Reading side-chain replacements in a minibinder for acetolactate synthase

The target is acetolactate synthase from Litoreibacter.

Target sequence: MRVCALALGIAVTGPALAEQAALRAVSAVKYLPSEVLFEPADADEAVRKTVRLRLVAAELADQTRYGFEAIEPDFLALCEGEGLRIVANFAPNAHEVVVSVSSAAVPFGDSVPNVVQYFDVFTIIDGTCVWGGL

Starting binder: MKLKLFFGLKELLKDGKLIRVLTVTIEDENGNKTVVELDVKDPHNEDDFDKAGSSEEVREQVRKGLKKFKKPRFKKRGKKDPEQ

Predicted structure:
Amino acid sequence: MRVCALALGIAVTGPALAEQAALRAVSAVKYLPSEVLFEPADADEAVRKTVRLRLVAAELADQTRYGFEAIEPDFLALCEGEGLRIVANFAPNAHEVVVSVSSAAVPFGDSVPNVVQYFDVFTIIDGTCVWGGL
Amino acid sequence: MKLKLFFGLKELLKDGKLIRVLTVTIEDENGNKTVVELDVKDPHNEDDFDKAGSSEEVREQVRKGLKKFKKPRFKKRGKKDPEQ
Repeated sequence: MRVCALALGIAVTGPALAEQAALRAVSAVKYLPSEVLFEPADADEAVRKTVRLRLVAAELADQTRYGFEAIEPDFLALCEGEGLRIVANFAPNAHEVVVSVSSAAVPFGDSVPNVVQYFDVFTIIDGTCVWGGL
Repeated sequence: MKLKLFFGLKELLKDGKLIRVLTVTIEDENGNKTVVELDVKDPHNEDDFDKAGSSEEVREQVRKGLKKFKKPRFKKRGKKDPEQ
């Protein structure tokens, strides 16, 4: 019997445990974090004024089942959960959170045909997310 | 004529300017799709419908659907008005 256990010589310490967990809110939709952006770009965290939480949810491709009205409550919950967590840790002086969701990954600022996209915008007031209108 | 309407929202960054767009995908009975992109701040701008070549029937159905998007939501989202 030879020592095949040496295949464990995978000396890979600190594997990426960061299989990002899906975020869930009010609806049954599963949101995968895709990107977090700050404005101004490349600013120190004290100067960051806007946090953009960008999420992907393949289920949104079914607009009959998951149109904006069906997922509308999720935006506030995502803002007050993950959005405010990011603010507290990486942009403590931010006053705005934009939550954006899409059926597939899309670069910020681009339009991709046949990809469903929604967003909502919140002002941070007293540690809460407040929607003021689109 | 029966139409299916699908609404979307995009943020487009062009030359450093943020443009926020309400998209309306209009699917006819044969599955043909037309996309109308409207400025979120002015979703009733007729020029945007003209660019998409939308018929008046399509425009009326879009206007009717837009009421669902634009209803006030401030009471449900955290800023409270003690009087309703």

All structures and binding changes here come from computational prediction, not from measurement.

Problem: Do L13F and R77Y reduce the starting binder's affinity for the target?

Solution: Yes, predicted affinity falls sharply. Binder L13 lies against target F108 and G109, while binder R77 forms salt bridges with target E72 and D120. The new design cannot be placed reliably, so neither replacement can be singled out. The starting binder remains the parent, the best design so far on which the next is built.

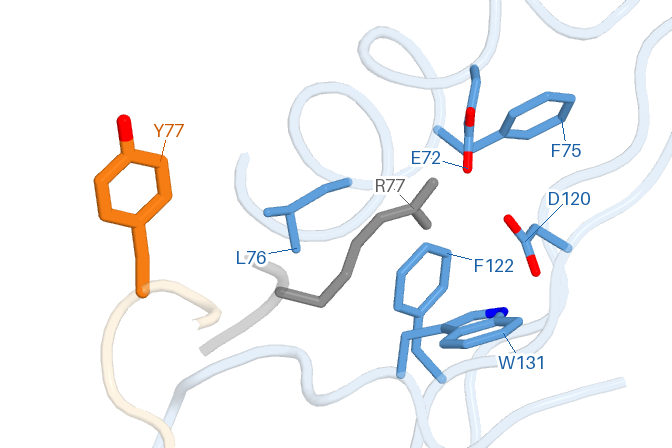
R77Y overlaid on the parent's pose near target E72, D120 and W131, with the old side chain gray, the new one orange and target residues blue. Here and below, any dashes link polar atoms that lie close in one sampled model; the text follows the consensus of the predictions, so the two can differ.

Problem: Describe how the F6H, E11T design binds compared with the parent.

Solution: It is predicted to bind much more weakly. In the parent's first strand, F6 touches target Q63, and E11 pairs with target R52. No dependable pose emerges, but threonine lacks the charge for that salt bridge, which may contribute.

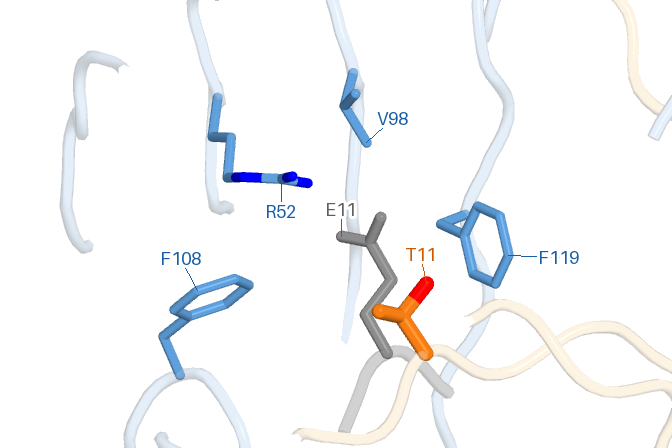
E11T overlaid on the parent's pose near target R52 and F119.

Problem: True or false: L9F with R73Y would boost affinity.

Solution: False; predicted affinity drops steeply. Binder L9 nestles among target F68, Y118, F119 and L134, and binder R73 pairs with target E72 and D120. The new arrangement is uncertain, though phenylalanine could crowd the hydrophobic site, and tyrosine offers the acids no positive charge.

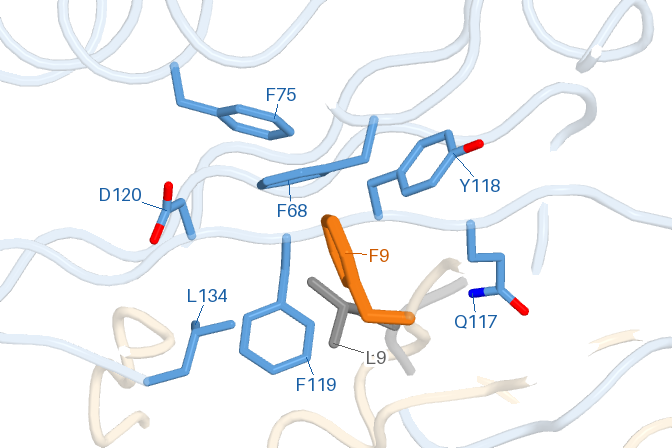
L9F overlaid on the parent's pose near target F68, F119 and L134.

Problem: After E11L and R73E, does the binder bind more or less avidly?

Solution: Far less avidly, the prediction suggests. Leucine removes the charge facing target R52, and glutamate brings a negative charge to the position facing target E72 and D120. Mismatched charges are a plausible cause, with no reliable pose to confirm it.

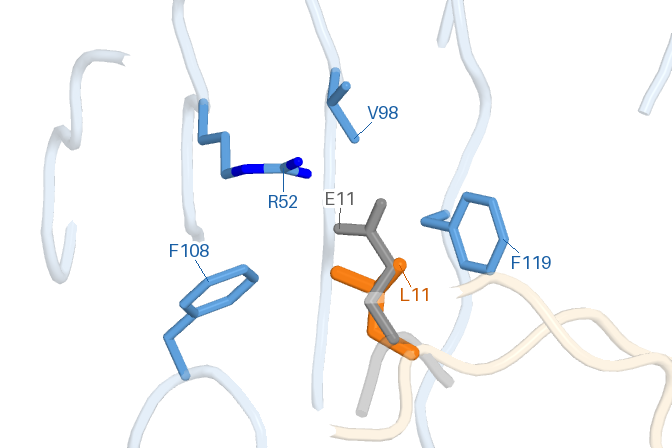
E11L overlaid on the parent's pose near target R52 and F119.

Problem: Does the E11V, R77K design weaken or strengthen the association?

Solution: It greatly weakens the modelled association. Lysine preserves the charge at binder position 77, although with shorter reach, whereas valine cannot pair with target R52. Suspicion again falls on losing binder E11, but the complex is unresolved.

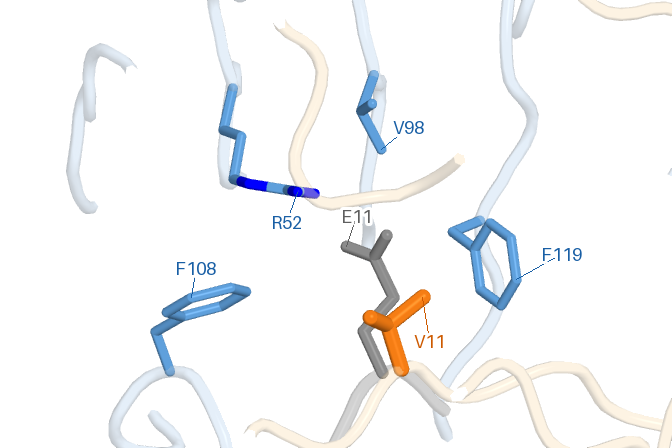
E11V overlaid on the parent's pose near target R52 and V98.

Problem: Do L12Q and F69L reduce affinity?

Solution: Yes, computed affinity is much lower. Binder L12 rests on target D110 and S111, and binder F69 meets target F68. A more polar strand residue and a lost aromatic ring might each loosen the packing, though the design finds no convincing placement.

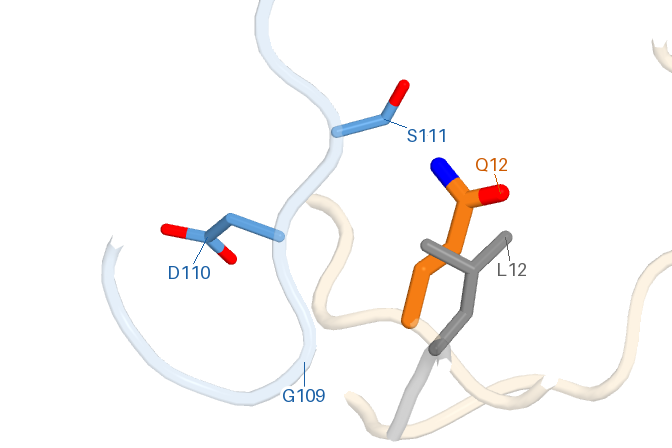
L12Q overlaid on the parent's pose near target D110 and S111.

Problem: Describe how the F7I, V40F, R77F design binds relative to the parent.

Solution: It is predicted to bind more weakly. Binder F7 only grazes target Q63 and Y118, and binder V40 grazes target L134. Binder R77 is more involved, meeting target E72, D120 and W131. Without a trustworthy new pose, the cause stays open.

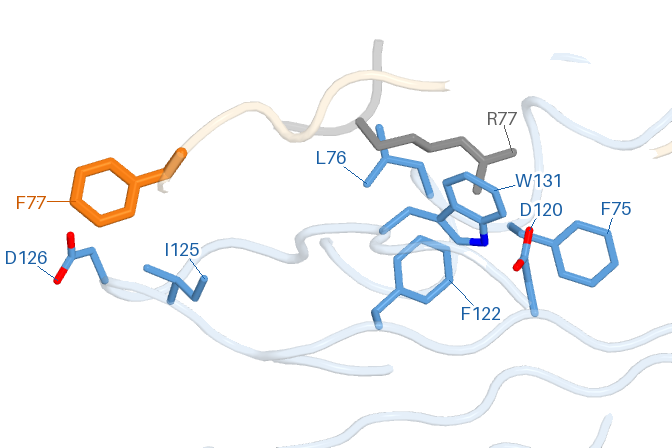
R77F overlaid on the parent's pose near target D120 and W131.

Problem: True or false: P72R with R77L would boost affinity.

Solution: True, predicted affinity rises greatly. In the binder's second helix, P72 only brushes target W131, whereas R72 forms a salt bridge with target E69. Binder L77 gives up arginine's salt bridges but still lies against target W131, a suitable partner for a nonpolar side chain.

Elsewhere, binder F6 gains contact with target T64, binder F69 reaches target E69, and binder L9 moves its backbone hydrogen bonding from target Q117 and Y118 to F119. Neither replacement can claim the gain alone, and both carry forward in the new parent.

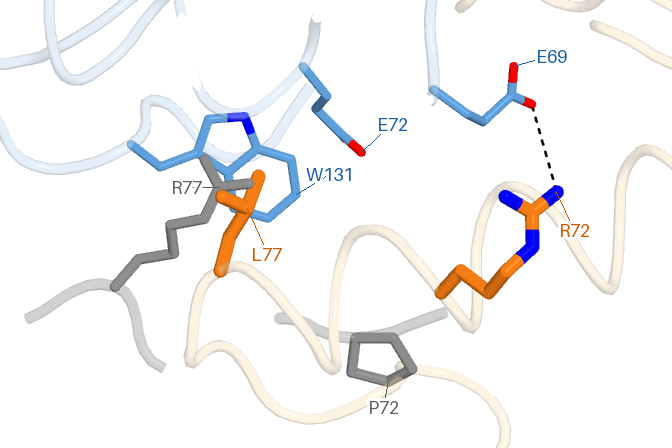
P72R and R77L near target E69, E72 and W131, with the old binder overlaid on the new pose.

Problem: After F6H, F7Y and R73Y, is binding more or less avid?

Solution: Much less avid, by prediction. Binder H6 keeps target Q63 but loses T64, and binder position 7 stays peripheral. Binder Y73 merely skims target L134, abandoning arginine's salt bridges to target E72 and D120. The binder shifts, and its F74 and L77 leave target W131, suggesting that binder R73 helps anchor the helix.

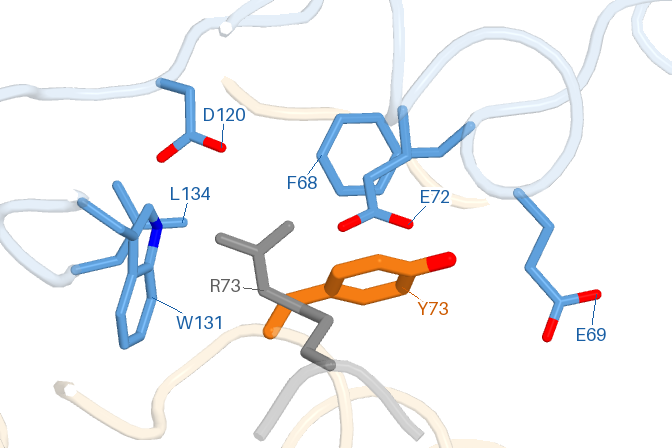
R73Y near target E72, D120, W131 and L134.

Problem: Does the K10L, E11L, L12S design weaken or strengthen the association?

Solution: It severely weakens the predicted association. In the parent, K10 hydrogen-bonds to target S111, E11 pairs with target R52, and L12 leans on target S111. The new placement is unclear, but leucine side chains can supply neither polar interaction.

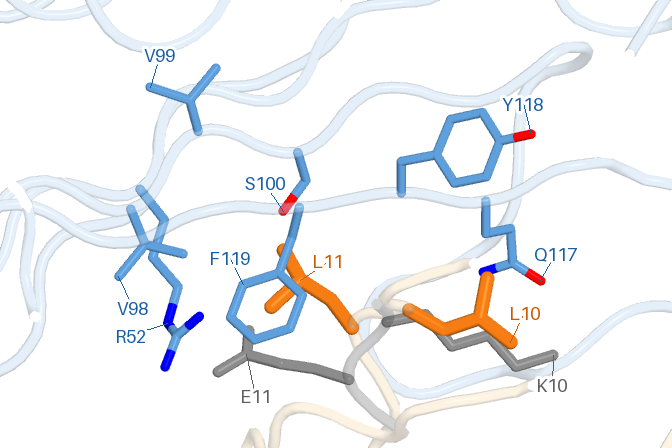
K10L and E11L overlaid on the parent's pose near target R52, Q117 and F119.

Problem: Do L9W, E11V and F74W reduce affinity?

Solution: Yes, a large reduction is predicted. Binder L9 fits against target F68 and F119, and binder F74 against target W131. Tryptophan may be too bulky at either site, and valine forfeits the salt bridge to target R52. No firm pose distinguishes these possibilities.

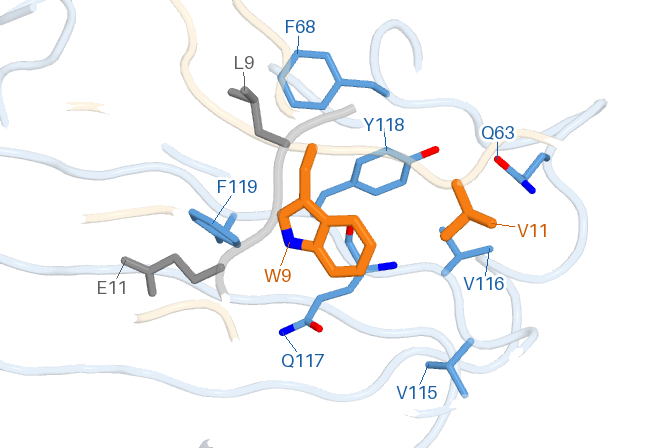
L9W and E11V near target F68, Y118 and F119.

Problem: Describe how the L13F, L22Y, K70R design binds compared with the parent.

Solution: It is predicted to bind more tightly. Binder F13 keeps leucine's packing and backbone hydrogen bond with target G109 and adds contact with target F108. Binder positions 22 and 70 have no lasting target contact before or after. Meanwhile, binder T25 gains a hydrogen bond to target Q63, and binder R73 loses its packing against target E72.

The meeting of aromatic rings is an appealing explanation, but L13F also appears in the earlier losing design with R77Y, and its companions here could act indirectly. All three replacements pass into the new parent.

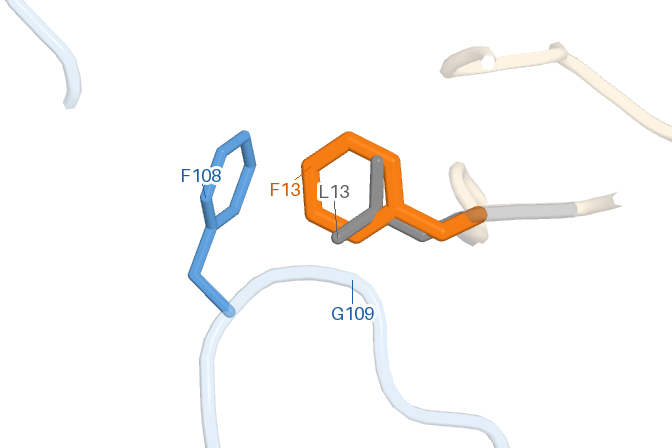
L13F beside target F108 and G109.

Problem: True or false: F6K, F74R and L77Y together would boost affinity.

Solution: False; computed affinity falls a long way. The binder shifts, and its K6 pairs with target D120 and touches target F68, replacing phenylalanine's contacts with target Q63 and T64. Binder positions 74 and 77 both lose target W131, and binder F13 loses its backbone bond to target G109. The new salt bridge apparently cannot repay these losses.

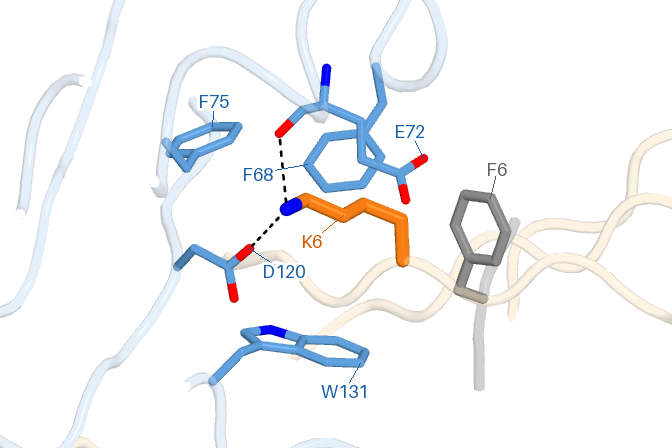
F6K near target F68 and D120, with the old binder overlaid on the new pose.

Problem: After F13V, E37Q and F74I, does the binder bind more or less avidly?

Solution: Far less avidly, as modelled. The parent's F13 and F74 meet target F108 and W131 respectively, and its E37 hydrogen-bonds to target S111. Smaller, branched side chains may cover those rings poorly, although the new geometry is too uncertain to tell.

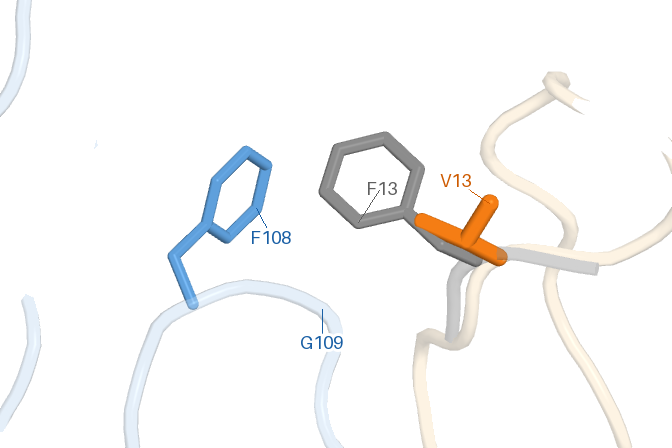
F13V overlaid on the parent's pose beside target F108 and G109.

Problem: Does the K10Q, E11Y, F69V design weaken or strengthen the association?

Solution: It is expected to weaken it considerably. Binder K10 contacts target S111 and Q117, binder E11 pairs with target R52, and binder F69 covers target F68 and E69. Lost charges and a smaller helix side chain could both matter, but no credible pose settles it.

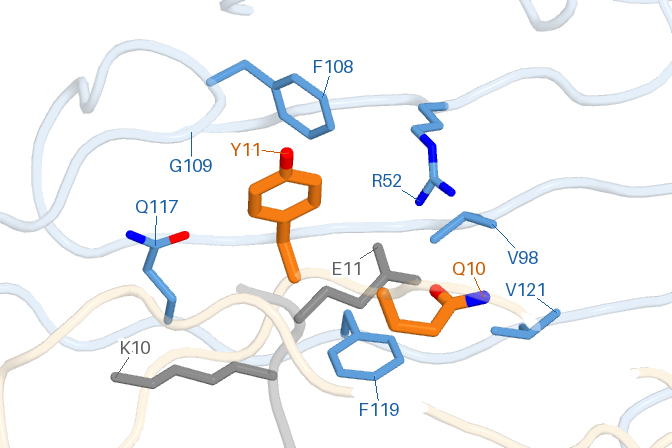
K10Q and E11Y near target R52, Q117 and F119.

Problem: Do L12H, V40F and L77Y reduce affinity?

Solution: Yes, predicted affinity declines sharply. In the parent, L12 touches target S111, V40 touches target L134, and L77 touches target E72 and W131. Each becomes a ring that may fit poorly, though the design has no reliable placement to show this.

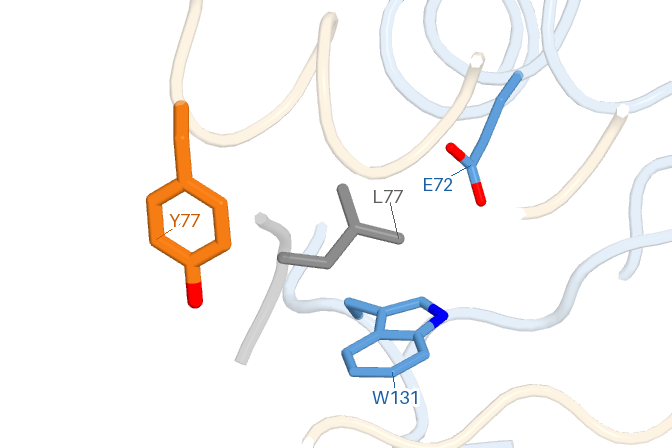
L77Y overlaid on the parent's pose near target E72 and W131.

The best design overall carries L13F, L22Y, K70R, P72R and R77L, and is predicted to bind far better than the start.

Final binder: MKLKLFFGLKELFKDGKLIRVYTVTIEDENGNKTVVELDVKDPHNEDDFDKAGSSEEVREQVRKGLKKFRKRRFKKLGKKDPEQ

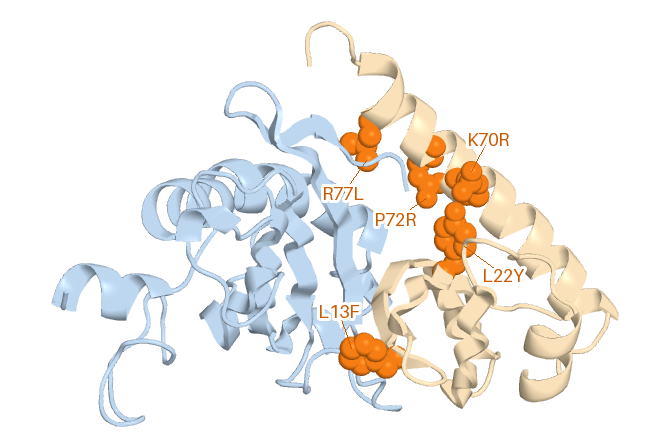
The final complex, with the target pale blue, the binder pale orange and side chains that differ from the start as orange spheres.

The predictions favor a binder that holds this target mainly through a strand and a helix. On the strand, they favor aromatic F6 against target Q63 and T64, medium-sized hydrophobic L9 against target F68 and F119, acidic E11 facing target R52, and aromatic F13 on target F108. Binder K10 and L12 supply hydrogen bonding and packing at target S111, while the strand's backbone bonds to target F119 and G109. On the helix, they favor positive R72 and R73 facing target E69, E72 and D120, with nonpolar F69 on target F68 and nonpolar F74 and L77 on target W131.

They disfavor designs that remove the charge at binder position 11 or 73, enlarge binder L9, replace binder F6, L12, F69 or F74, or put an aromatic ring at binder position 77. Because every design changes several residues at once, each of these preferences is an inference from combinations.